Interviewer: The target is a DUF943 domain-containing protein from Erwiniaceae, possibly just one domain of it.

Its sequence is: MKKLPCLILIFTLLSVGHPFFYPTKLIGVHQPSDNVIVLIVDHFPWTKKGKISWWENNRSKIFNRLKFDKEKYFIFIYNTHYKKDSGTDQDSDLLCFEDMATEQNCISKENRPLIVWHYPDGHTEYETESLLRRFY

The starting nanobody is: EVQLVESGGGLVQAGGSLRLSCAASGFTVSTSTMGWYRQAPGKQRVVVASILYNGKTVYPDSVKGRFTISRDNAKNTVYLQMNSLKPEDTAVYYCAKFSLDPSSLYRHWGQGTQVTVSS

Computed backbone of the complex, before any changes:
């Protein structure tokens, strides 16, 4: 089952020789507050289980680089790339990072992120659907 | 609710100075990540100064040494001191606040204040 590609996908990838799976690549780490961490990744697994597995396998490396509130924290992991904020209504939903001194300091929030909630009692919750602007 | 109100814009001669203010309500400025952005007509909105939650400041090279972001916790206000102004600094300047709702990240924007630098 893990190796049953669609016929259209087989034809396309054979013609260009492109690999089916790349490992997830961490391209940015941001800490906009003492308990919020935002990761920008490429080739993030497309299943919830895959996303959680990647995070669990990499979190200690990422945490070693950061000083944050270890009792209560939020991790947001976006599979996207940096882009400019045009200042138009089309870009009103962008998340921009103030720790970047460049024009390409924003991301789209529309992708299916992994959201990690870690609570003071030590339990962790995972979500892959952003509740963007539900009650904004 | 979060509100950001910019003021202090106006017309100034090249080489002059202006101080912009961003009066904030609905949150505490002293522990928030905030920034100043500017947008000239037909151009992208770009960051020109940031103050992070931990007090660190960030500036692009185009304004480094000329612009200074600061905050006054008693007034819950963020400032942008702009010195040695150039005609290319002409833009609408916006104050912005990073925000977390439990399941989402977003930014609040002010309405903006016009800065015009004449040669």
């Amino acid at each position: 089952m893990k190796k049953l590609p669609c016929l259209i996908l087989i034809f396309t990838l054979l013609s260009v020789g492109h690999p089916f799976f790349y490992p997830t690549k961490l391209i940015g780490v941001h800490q906009p507050s003492d308990n919020v961490i935002v990761l920008i990744v490429d080739h993030f697994p497309w299943t919830k289980k895959g996303k959680i597995s990647w995070w669990e396998n990499n979190r200690s490396k990422i945490f070693n680089r950061l000083k944050f509130d270890k009792e209560k924290y939020f991790i947001f992991i976006y599979n996207t790339h940096y882009k400019k904020d045009s200042g138009t209504d089309q870009d009103s939903d962008l998340l921009c990072f103030e720790d970047m001194a460049t024009e390409q300091n924003c991301i789209s929030k529309e992708n299916r992120p992994l959201i990690v909630w870690h609570y003071p009692d030590g339990h962790t919750e995972y979500e892959t659907e952003s509740l963007l602007r539900r009650f904004y | 609710e979060v509100q950001l109100v910019e003021s202090g814009g106006g017309l100034v001669q090249a080489g002059g100075s202006l101080r912009l203010s961003c009066a904030a309500s609905g949150f505490t400025v002293s522990t928030s990540t905030m920034g100043w952005y500017r947008q000239a007509p037909g151009k992208q909105r770009v960051v020109v100064a940031s103050i992070l939650y931990n007090g660190k400041t960030v500036y692009p090279d185009s304004v480094k040494g000329r612009f200074t972001i600061s905050r006054d916790n008693a007034k819950n206000t963020v400032y942008l001191q702009m010195n040695s102004l150039k005609p290319e600094d002409t833009a609408v300047y916006y104050c912005a606040k990073f925000s977390l709702d439990p399941s989402s990240l977003y930014r609040h924007w002010g309405q903006g204040t016009q800065v015009t630098v004449s040669s």

Where is the site?

Designer: It spans strands bearing hydrophobic residues such as Phe76 and Trp117, and loops that include Pro32, Leu95 and the acidic Asp85 and Glu98. Numbering runs sequentially along each chain, without an antibody scheme. Every structure and binding verdict here comes from prediction, not measurement.

Interviewer: Can the Ser103Arg variant out-bind the starting nanobody?

Designer: Yes, it is predicted to, and it becomes the current lead. In CDR3, serine rests against target Leu131. Arginine keeps that contact, reaches Trp117 and forms a salt bridge with Glu127, so a longer side chain seems useful here.

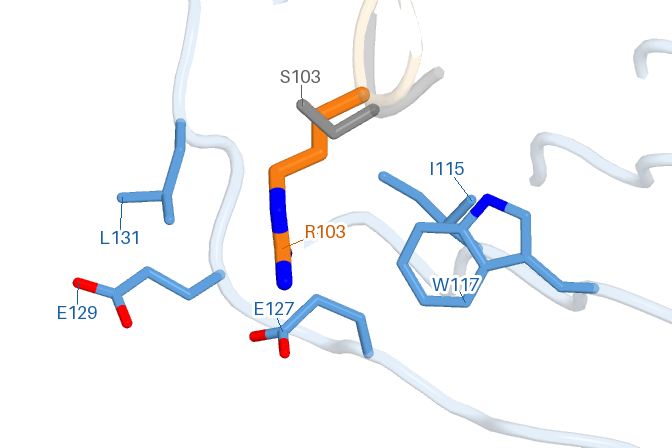
Ser103Arg, with the old side chain gray, the new one orange, and target residues including Trp117, Glu127 and Leu131 blue. Only one of the repeated predictions is pictured each time, with dashes for its possible hydrogen bonds; only those that persist from model to model count as bonds in the text.

Interviewer: Does Arg103His reduce affinity?

Designer: No, predicted affinity seems steady, and arginine stays. Histidine gives up the salt bridge but lies against target Trp117 and Arg133, which suggests that the charge pair is dispensable.

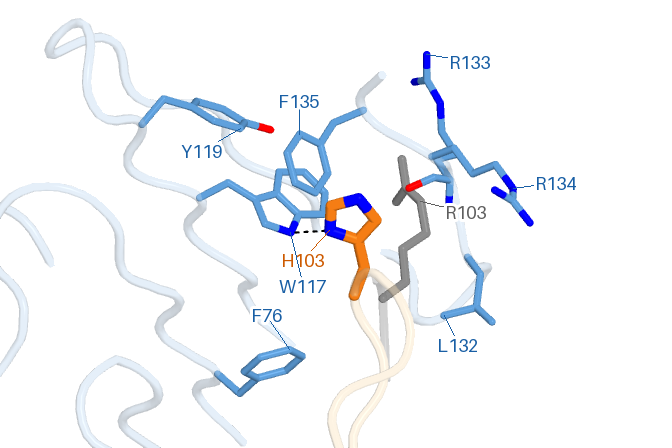
Arg103His near target Trp117, Tyr119 and Arg133.

Interviewer: Does His108Trp hurt or help?

Designer: It hurts predicted binding badly. This CDR3 histidine has no stable contact with the target, yet the tryptophan variant cannot be placed reliably. The contacts don't explain the loss.

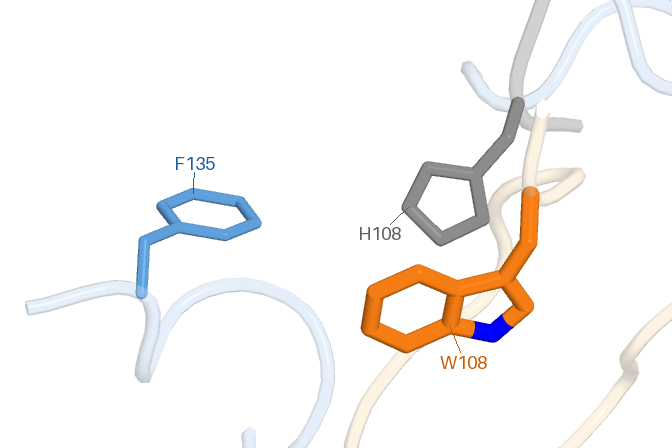
His108Trp with target Phe135.

Interviewer: Can Gly35Asp beat the current lead?

Designer: No, it is predicted to fall far short. The CDR1 glycine only grazes target Glu98, and with aspartate no dependable binding arrangement emerges. Aspartate probably crowds that glutamate and repels its negative charge.

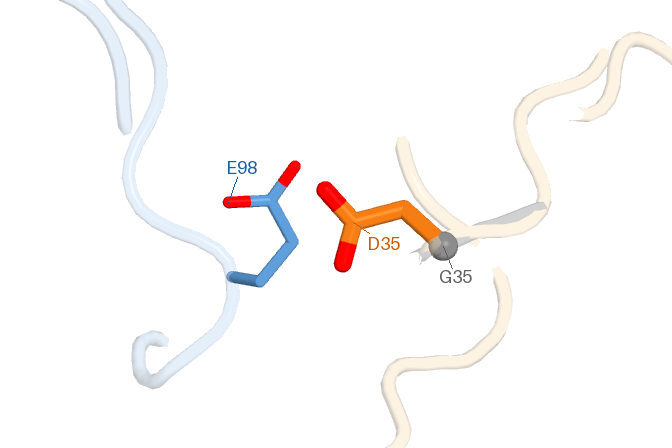
Gly35Asp laid onto the earlier design's pose, beside target Glu98.

Interviewer: Does Phe98Met weaken binding?

Designer: No, modelled affinity rises sharply, and the edit is kept. In the current lead, this CDR3 phenylalanine touches target Pro32, while methionine also reaches Leu95 and Phe97. A flexible chain may fit this hydrophobic patch better than a rigid ring. Other contacts shift too: binder Arg45 gains a backbone hydrogen bond with target Asp85, while binder Arg107 loses its bond to target Cys96.

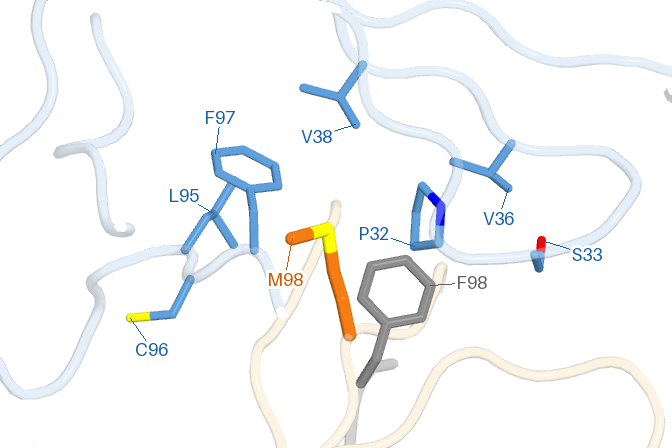
Phe98Met among target Pro32, Leu95 and Phe97.

Interviewer: Is Leu52Tyr a help or a hindrance?

Designer: A severe hindrance, by prediction. The CDR2 leucine nestles against target Glu98 and Asp99, whereas tyrosine leaves the complex uncertain. Its ring may be too large for the space.

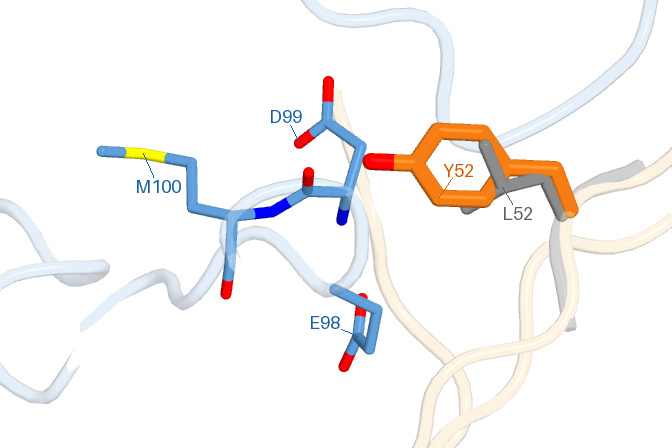
Leu52Tyr laid onto the earlier design's pose, by target Glu98, Asp99 and Met100.

Interviewer: Can Arg103Tyr bind more tightly than the current lead?

Designer: No, its computed binding is far weaker. Arginine now touches target Trp117, hydrogen-bonds to Tyr119 and pairs with Glu125. Tyrosine keeps Trp117 but trades the others for Arg134 and a backbone bond to Arg112. Binder Tyr37 also loses its hydrogen bond to target Glu98. Since histidine is tolerated in an earlier background, tyrosine's bulk may matter more than the missing charge.

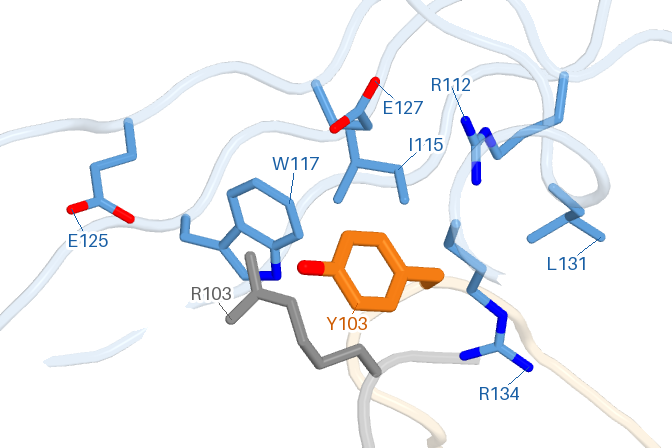
Arg103Tyr with target Arg112, Trp117, Glu125 and Arg134.

Interviewer: Does Ser50Thr lower affinity?

Designer: Yes, predicted affinity drops steeply. This CDR2 serine sits against target Glu98 and hydrogen-bonds to its backbone. Threonine retains a hydroxyl but yields no trustworthy complex, perhaps because its extra methyl group has nowhere to go.

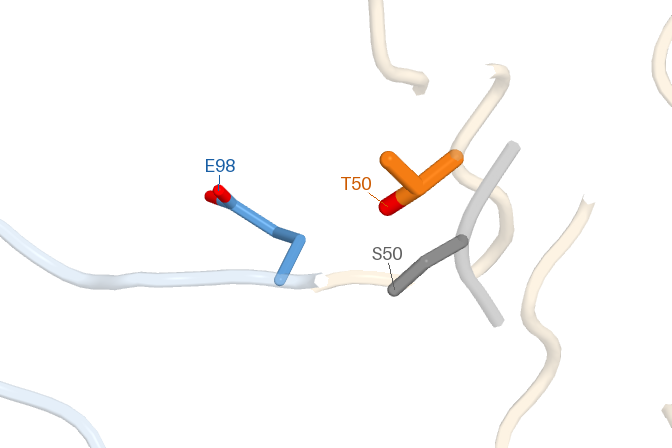
Ser50Thr beside target Glu98.

Interviewer: Tell me whether Leu105Tyr hurts or helps.

Designer: It is expected to hurt greatly. The CDR3 leucine presses on target Phe76 and Leu95 while its backbone bonds to Lys109. With tyrosine, the nanobody's placement is unresolved. A larger ring with a polar tip may suit this greasy patch poorly.

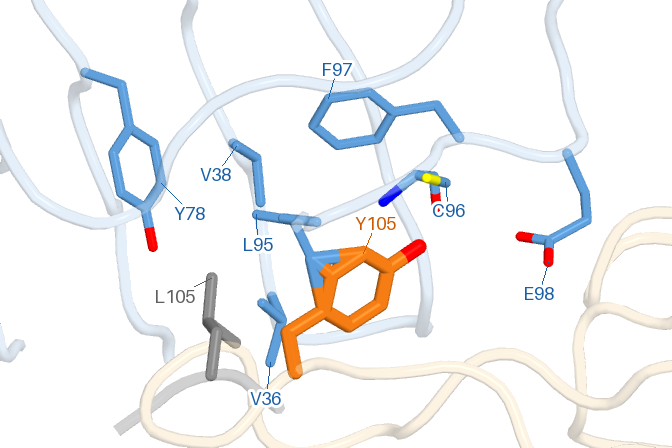
Leu105Tyr near target Val36, Val38, Tyr78 and Leu95.

Interviewer: Can Leu105Phe out-bind the current lead?

Designer: No, it too falls far short in prediction, with no convincing arrangement to replace leucine's contacts. Phenylalanine lacks tyrosine's hydroxyl, so ring size or shape is the likelier problem.

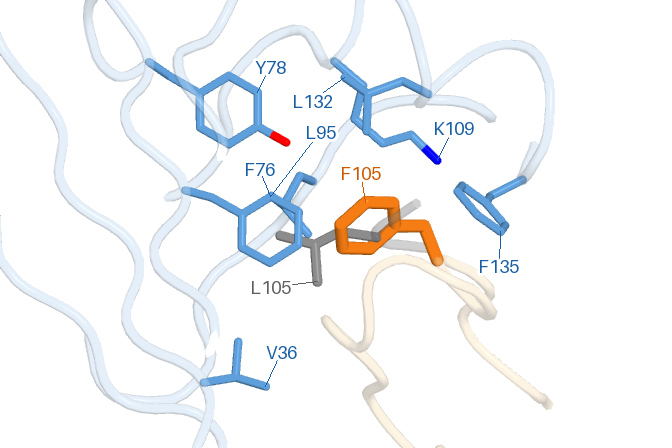
Leu105Phe near target Phe76, Leu95 and Lys109.

Interviewer: Does Tyr53Trp cost affinity?

Designer: Yes, modelled affinity decreases. This CDR2 tyrosine hydrogen-bonds to target Gln31 and the backbone of Lys67. Tryptophan still lies along Gln31, Ser33 and Asp34, and touches Lys67, but makes neither bond. That points to a role for the hydroxyl.

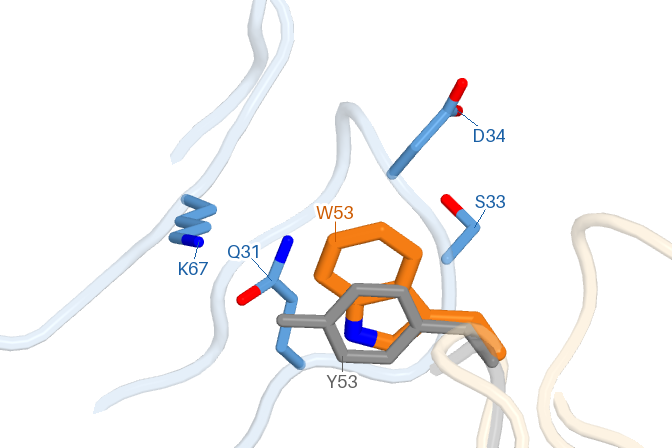
Tyr53Trp with target Gln31, Ser33, Asp34 and Lys67.

Interviewer: Does Pro102Gly hurt or help?

Designer: It helps predicted binding and joins the current lead. Proline has no lasting target contact, glycine merely brushes target Trp117, and binder Pro60 loses touch with target Ala101. These contacts don't account for the gain, though a freer backbone might let CDR3 settle better.

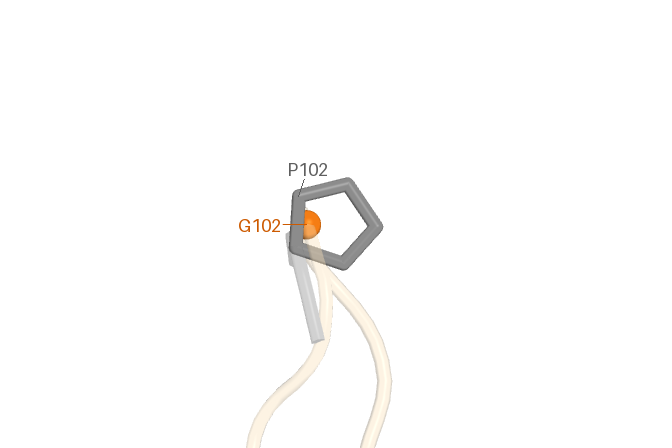
Pro102Gly, with no target residue close enough to draw.

Interviewer: With that glycine in place, can Leu105Phe beat the current lead?

Designer: No, it is again predicted to bind far less well. The ring keeps leucine's partners and adds target Val36, Val38 and Tyr78. However, binder Thr33 loses its hold on target Pro32, and binder Tyr37 its packing against target Glu98. Making room for the ring seems to disturb the interface elsewhere.

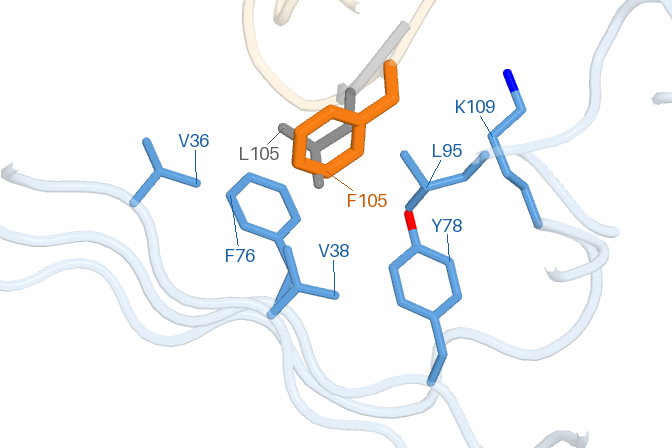
Leu105Phe among target Val36, Val38, Phe76, Tyr78 and Leu95.

Interviewer: Does Gly35Ser reduce affinity?

Designer: Yes, computed affinity falls. Serine hydrogen-bonds to target Glu98, which glycine hardly reaches. Amid other gains and losses, though, binder Tyr37, Gln39 and Gln44 give up contacts with target Glu98, Ser86 and Lys84, respectively. As with aspartate, a side chain here may be an intrusion.

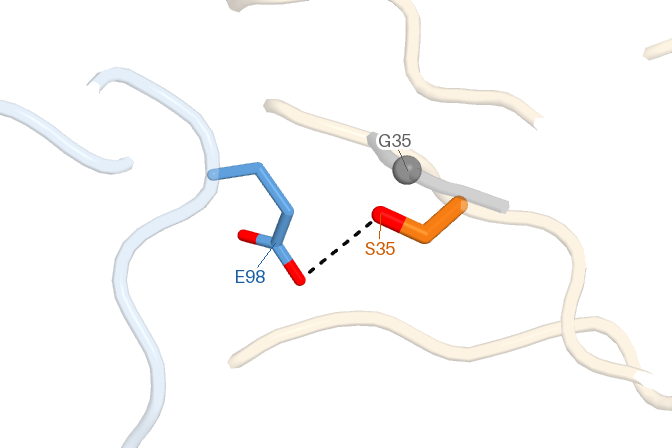
Gly35Ser beside target Glu98.

Interviewer: Say whether Arg107Glu hurts or helps.

Designer: Neither, in the prediction, so arginine stays. This CDR3 arginine forms a salt bridge with target Asp85 and bonds to the backbones of Asp91 and Leu94. Glutamate instead bonds to the backbone of target Cys96, close to the like-charged Glu98, while binder Gln44 gains a bond to target Ser86. The new bonds may offset the less favorable charge.

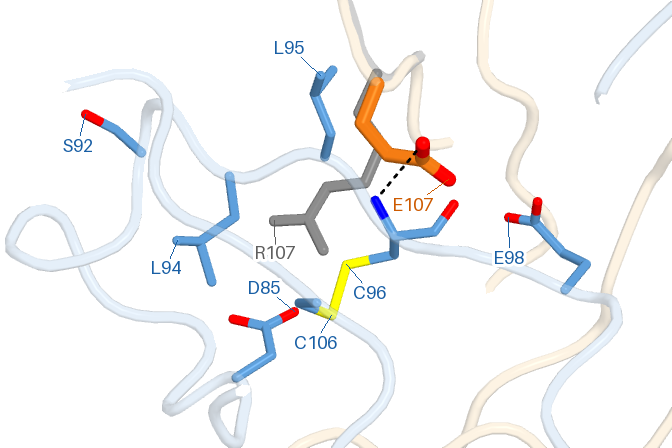
Arg107Glu with target Asp85, Leu94, Cys96 and Glu98.

Interviewer: Which design ranks best overall?

Designer: Phe98Met/Pro102Gly/Ser103Arg, which is predicted to bind far better than the start, with a confidently modelled interface.

Its sequence is: EVQLVESGGGLVQAGGSLRLSCAASGFTVSTSTMGWYRQAPGKQRVVVASILYNGKTVYPDSVKGRFTISRDNAKNTVYLQMNSLKPEDTAVYYCAKMSLDGRSLYRHWGQGTQVTVSS

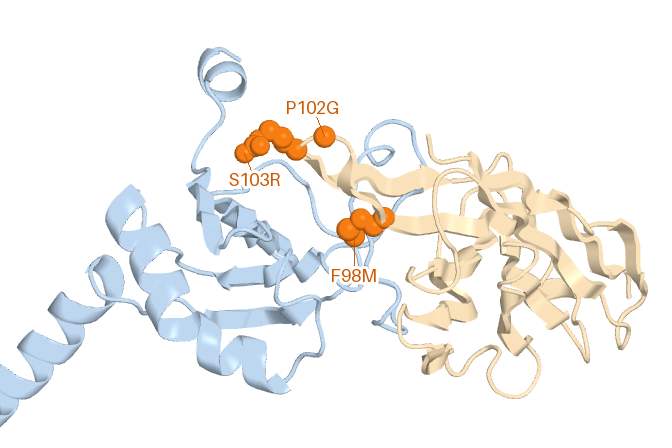
The whole Phe98Met/Pro102Gly/Ser103Arg complex, with the target pale blue, the binder pale orange and the changed side chains as orange spheres.

Interviewer: What does this target want from a binder?

Designer: The predictions favor nonaromatic hydrophobic side chains, Met98 and Leu105, around target Leu95. They also favor glycine at binder position 102, and arginine at 103 against target Trp117, with histidine comparable where tried.

Around target Glu98, they prefer a close fit from binder Gly35, Ser50 and Leu52, while binder Tyr53 supplies a hydrogen bond to target Gln31. The binder's Thr33, Leu100 and framework residues such as Tyr37 and Arg45 also carry the modelled interface, though no edit tests them. Position 107 tolerates either charge.

The predictions argue against aromatic rings at binder position 105, tyrosine at 52 or 103, tryptophan at 53 or 108, and added bulk at 35 or 50. Extra local contacts seem to be worth little when they unsettle the rest of the interface.